Client: Which surface does the binder cover? The target is a nucleotidyltransferase from Bacteroidota.

Target sequence: MHNLSIVEQWLESAFGDHKCLLELYIIGSVLVDENIANDVDIVQRIYFKKGYIVDAYSQSLKEIKEEFYSTFSKSLHVTTFTQNENLSFEYFISLNNYIRII

Starting binder sequence: SKMLEQIEALEAEAEAIMKIYDGEGMDIPKELESILKRIVKFGENADKMSKKEFKKFLKKFYKDLKNFLKNNPDLDSQTRRFAKGLMEMIKKIL

Folding the sequences together gives this model.
């Protein structure tokens, strides 16, 4: 696996157009031992604004996952919470080590 | 109005859920997808409905989501979470 810092910077850049709409975290085995991890796990909490059309985000995520695999030869595994799932999110994140990148 | 805002939020949540599945490359269970599409259609027509009609549709959606959860005990945690979240949103409107 490439340096974790490089992965962090890549992900921050890739999701950059969506900074006002989401929080982004890296979790899972890559934080423990980057040499063992077969994928990189991320968690998003998405804040949809009233009237926002989410089609552009959905397509962007598809492209990011493809580009991530092409760049790092590892799968990007995504877990997503909506803004209406705050209690579930807080519980989930409390059970994990994480690095917040957005 | 507050009720219209809450219905718009419900519609937006249903759309968001469908797009999350799409972006993650996951198939939506057919039962859930049907409910989500009906919620979106309901939201599109909300300005033409009486409060009694609203409550009738919302109670139906709530019941359908509850039955979906009951009929599918082996759901992944994300799908269960989405269905329960929608039920809670509907309950707040009712």
């Amino acid at each position: 696996m490439h340096n974790l810092s490089i992965v962090e910077q890549w992900l921050e850049s890739a999701f950059g157009d969506h900074k006002c709409l989401l929080e982004l975290y890296i979790i899972g085995s890559v934080l423990v031992d980057e040499n063992i991890a077969n994928d990189v796990d991320i968690v998003q909490r998405i804040y949809f604004k009233k009237g926002y059309i989410v089609d552009a985000y959905s397509q962007s995520l598809k492209e990011i996952k493809e580009e991530f695999y092409s760049t790092f030869s590892k799968s990007l595994h995504v877990t997503t919470f909506t803004q209406n799932e705050n209690l579930s999110f807080e519980y989930f994140i409390s059970l994990n080590n994480y690095i917040r990148i957005i | 109005s507050k009720m219209l805002e809450q219905i718009e939020a419900l519609e937006a949540e249903a759309e968001a859920i469908m797009k999350i599945y799409d972006g993650e490359g996951m198939d939506i269970p057919k039962e859930l997808e049907s409910i989500l599409k009906r919620i979106v259609k309901f939201g599109e027509n909300a300005d033409k409905m009486s409060k009694k009609e609203f409550k009738k549709f919302l109670k139906k959606f709530y019941k359908d989501l509850k039955n979906f959860l009951k009929n599918n005990p082996d759901l992944d945690s994300q799908t269960r979470r989405f269905a329960k979240g929608l039920m809670e949103m509907i309950k707040k409107i009712l």

Consultant: It covers target strands bearing T80 and T82, a helix running past V54 and S58, and loops holding F48 and N84, using its own first and fourth helices. All structures and binding effects here are computed estimates, with no experimental test behind them.

Client: Taking the starting binder as the baseline, is predicted binding stronger or weaker with E24A/F82Y?

Consultant: Neither; about equal, so the baseline stays. Alanine gives up E24's hydrogen bond to target T80 but keeps the backbone bond to target K65. Tyrosine still touches target E85 and adds a hydrogen bond to that T80's backbone. The replacements may offset each other, or both may matter little.

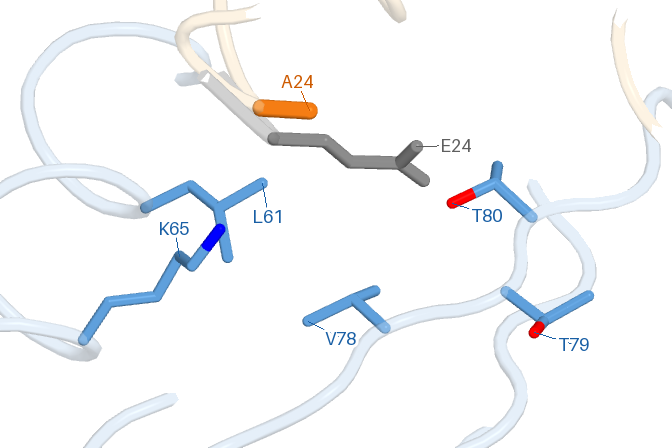
E24A near target K65 and T80, with the old side chain gray, the new one orange and target residues blue. Only one of the repeated predictions is pictured each time, with dashes for its possible hydrogen bonds; the text follows the consensus of the predictions, so the two can differ.

Client: Tell me what I20L/G23Q does to predicted affinity.

Consultant: Lowers it sharply. In the baseline, I20 rests against target T80, and G23's backbone hydrogen-bonds to target S58. The variant cannot be placed reliably, so its contacts are unknown. Glutamine may crowd the space by the glycine, but this step cannot separate the replacements.

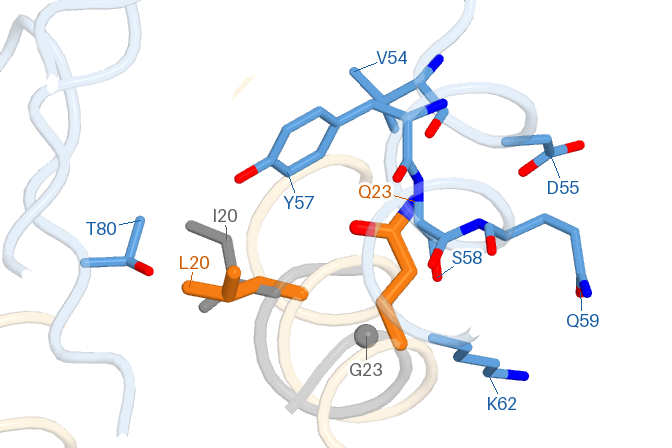
I20L/G23Q overlaid on the earlier pose, near target V54, S58 and T80.

Client: Does G85H gain or lose affinity in the prediction?

Consultant: It gains, and becomes the baseline. The glycine, on the fourth helix, has no stable contact, whereas histidine lies against target N84 and E85. Binder E24 also reaches target V78, although R81 and M89 each give up some packing. The polar ring probably fills unused space beside a polar loop.

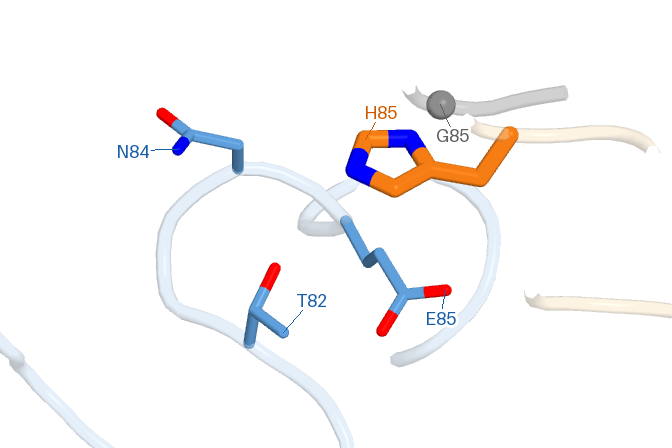
G85H beside target T82, N84 and E85.

Client: Would E13I change predicted binding from that baseline?

Consultant: Yes, it becomes much weaker. E13, on the first helix, touches and hydrogen-bonds to target T82 and N84. No dependable arrangement emerges for the variant, but isoleucine's side chain cannot make those bonds, which likely explains the loss.

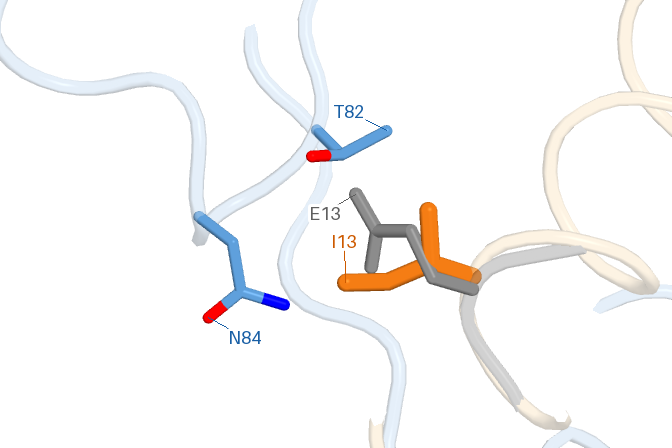
E13I overlaid on the earlier pose, near target T82 and N84.

Client: With I20L alone, is modelled binding stronger or weaker?

Consultant: Far weaker. Leucine touches target F48 and T80, just as isoleucine does in this baseline, and binder K19 adds packing against target D55. These contacts don't explain the drop.

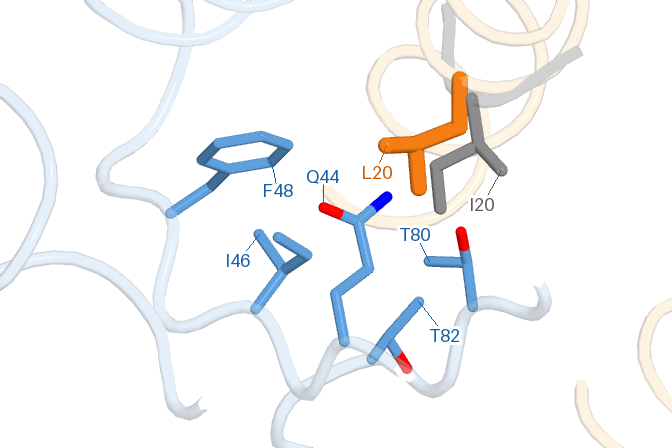
I20L among target I46, F48 and T80.

Client: What does A12V/E13D do to computed affinity?

Consultant: Raises it, and both replacements enter the baseline. Alanine has no lasting contact, while the larger valine reaches target F48 and K50. Aspartate keeps glutamate's hydrogen bonds to target T82 and N84 with a shorter side chain. Binder E11 gains a salt bridge to target K50, and binder M89 again touches target N84. The first helix may sit more snugly, though neither replacement can take sole credit.

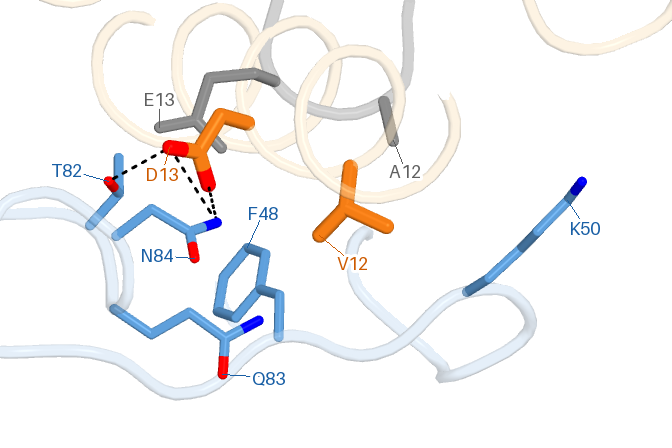
A12V/E13D near target F48, K50, T82 and N84.

Client: Is F82H expected to lose or gain affinity?

Consultant: It loses a great deal. On the fourth helix, phenylalanine's packing against target E85 gives way to a hydrogen bond from histidine. A larger, less polar ring may suit this spot better, which also fits tyrosine being tolerated alongside E24A.

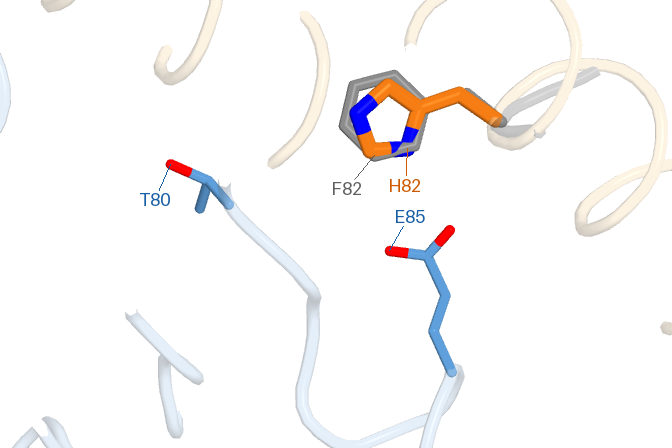
F82H beside target T80 and E85.

Client: Would I20L change predicted binding on the present baseline?

Consultant: Yes, it becomes much stronger, and this is the new baseline. Isoleucine touches target T80, but leucine now settles among target I46, V54, Y57 and S58, a largely hydrophobic patch. Binder I17 gains contact with target T82, K19 with target D55, and G23's backbone bonds to target S58. Only A12V/E13D separates this from the earlier I20L variant, so that pair may position the helix for leucine to reach the patch.

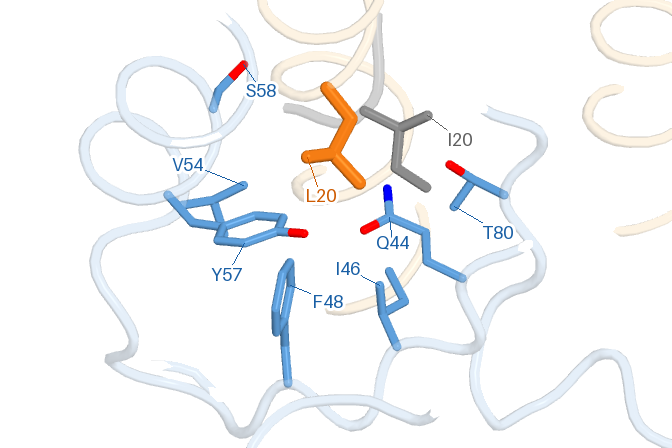
I20L among target I46, V54, Y57 and S58.

Client: Stronger or weaker predicted binding for E15R?

Consultant: About equal, so E15 stays. Both side chains only graze target V54, and binder V12 loses contact with target F48. The position seems too peripheral for its charge to matter much.

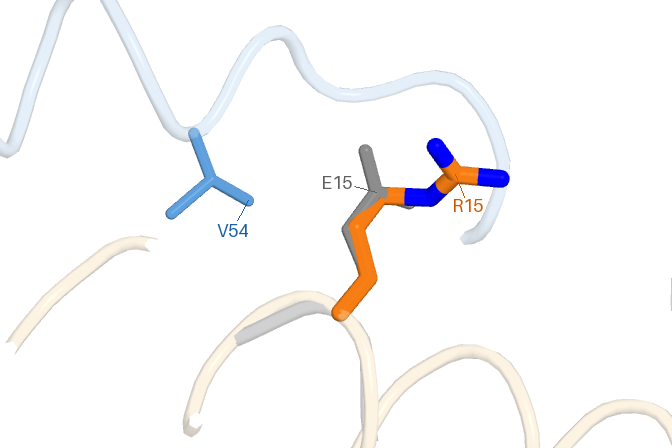
E15R near target V54.

Client: Tell me what I17V/Q78M does to modelled affinity.

Consultant: Lowers it greatly. Binder I17 leans on target T82, and binder Q78 hydrogen-bonds to the backbone of target T80. The variant's placement is uncertain. Valine has less reach and methionine lacks the amide, so either or both could be responsible.

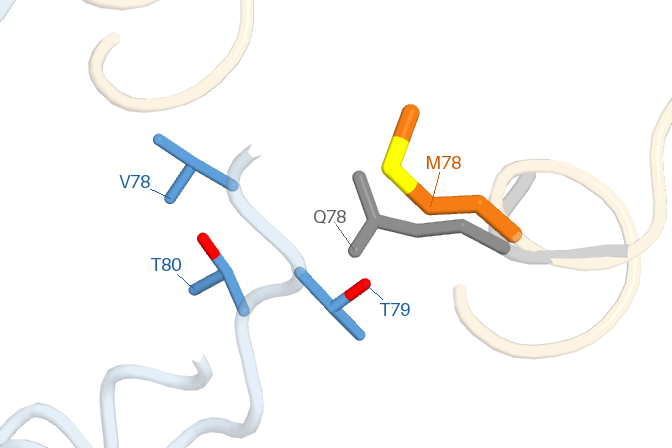
Q78M overlaid on the earlier pose, near target V78, T79 and T80.

Client: Does D22H lose or gain predicted affinity?

Consultant: It loses heavily. Aspartate forms a salt bridge with target K62, whereas histidine finds no steady partner, and binder E24 slips off target V78. The negative charge probably helps secure this end of the first helix.

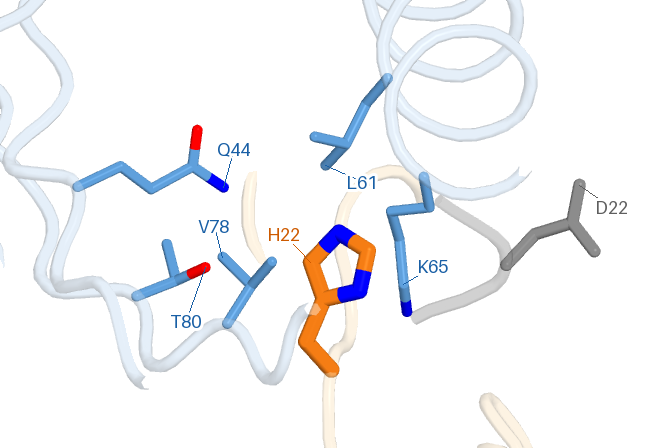
D22H, with the old binder overlaid on the new pose, and target L61, K65 and V78.

Client: Would R81N bind any differently in the model?

Consultant: Yes, much more weakly. Arginine hydrogen-bonds to target T80's backbone and forms a salt bridge with target E85. Asparagine keeps contact with target F81, but otherwise turns to target T82 and S88. The first helix gains some contacts, yet binder E8 and E11 let go of target K50, and V12 of target F48. The short, neutral side chain seemingly cannot hold the same arrangement.

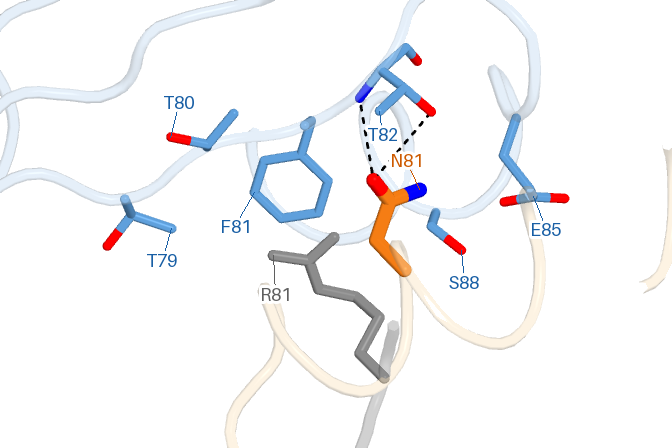
R81N among target T80, F81, T82, E85 and S88.

Client: Is predicted binding stronger or weaker with D13E?

Consultant: Much weaker. Glutamate retains the hydrogen bonds to target T82 and N84, but brings its charge close to target E85. Binder L20 and D22 add packing, while E11, V12 and I17 lose contacts. Repulsion and a shifted helix are plausible causes, so aspartate's shorter reach appears to matter in this background.

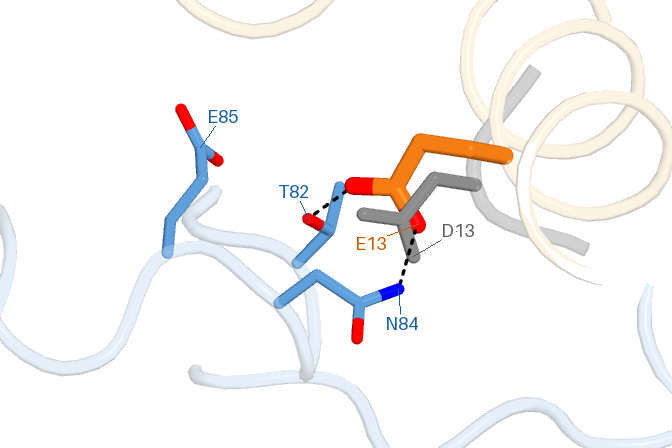
D13E beside target T82, N84 and E85.

Client: What does G23V do to expected affinity?

Consultant: Lowers it sharply. Valine presses against target V54, Y57 and S58, and glycine's backbone bond to that serine disappears. Binder L20 gains target T80, but V12 and A16 lose target F48, and K19 loses packing with target D55. Added bulk probably pushes the helix out of place, which would also fit the variant containing G23Q.

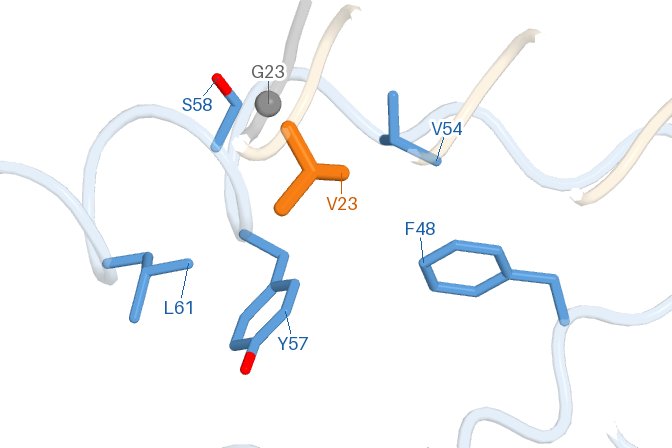
G23V, with the old binder overlaid on the new pose, near target V54, Y57 and S58.

Client: Does E24K gain or lose computed affinity?

Consultant: It loses a lot. E24 touches target V78, hydrogen-bonds to target T80, and bonds through backbone to target K65. The variant has no trustworthy placement. Since alanine is tolerated alongside F82Y, the trouble may be a long, positive side chain near that target lysine, more than the missing acid.

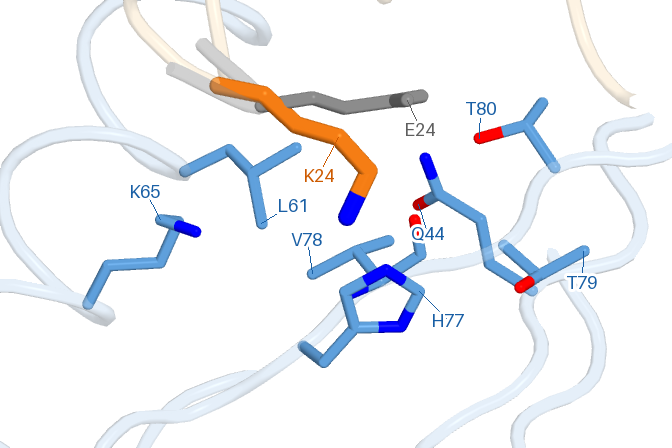
E24K overlaid on the earlier pose, near target K65, V78 and T80.

Client: Would D13T/D22Q alter predicted binding?

Consultant: Yes, it becomes far weaker, and the variant's position is unresolved. Both replacements remove an acid: one bonded to target T82 and N84, the other paired with target K62. Earlier steps suggest both sites are sensitive, so the blame cannot be divided.

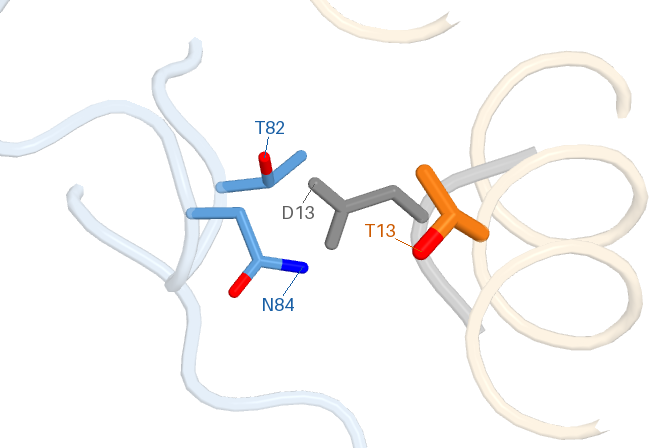
D13T near target T82 and N84.

Client: Is modelled binding stronger or weaker with E8Q?

Consultant: Neither; about equal, so the baseline stays. Glutamine lies against target K50 as glutamate does, and binder L20 adds contact with target F48. Charge seems dispensable at this edge of the first helix.

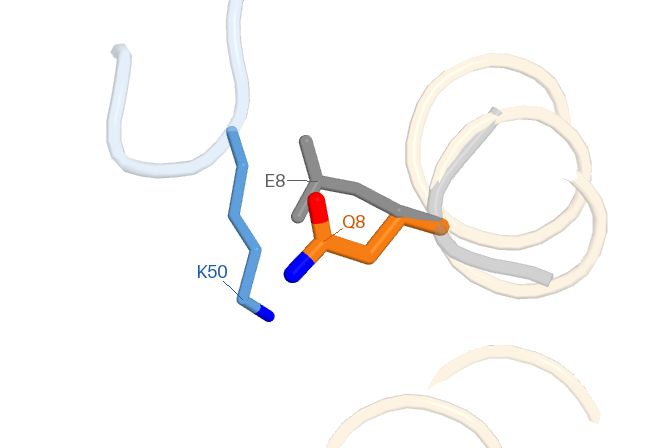
E8Q beside target K50.

Client: Which design comes out best overall?

Consultant: The one carrying A12V/E13D/I20L/G85H, predicted to bind far more strongly than the start, with a confidently modelled interface.

Final binder sequence: SKMLEQIEALEVDAEAIMKLYDGEGMDIPKELESILKRIVKFGENADKMSKKEFKKFLKKFYKDLKNFLKNNPDLDSQTRRFAKHLMEMIKKIL

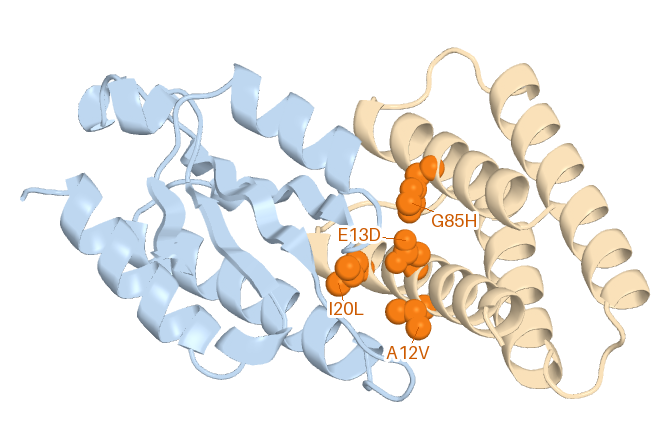
The final complex, with the target pale blue, the binder pale orange and side chains that differ from the start as orange spheres.

Client: What does this target want from a binder?

Consultant: On the first helix, the predictions favor a short acid at 13 for target T82 and N84, together with valine at 12 by target F48 and K50. With that pair present, they favor leucine at 20 in the patch around target I46 and Y57. They also favor glycine at 23 against the target helix, and an acid at 22 for target K62.

On the fourth helix, they favor arginine at 81, a large aromatic ring at 82 and histidine at 85, all meeting target E85. Binder I17 and Q78 seem worth keeping, though they are only changed together, while positions 8 and 15 look tolerant.

They disfavor bulk at 23, lysine at 24, a hydrophobic or longer side chain at 13, histidine at 22 or 82, and asparagine at 81. They also caution against judging a replacement apart from its neighbors, since I20L hurts predicted binding in one background and helps in another.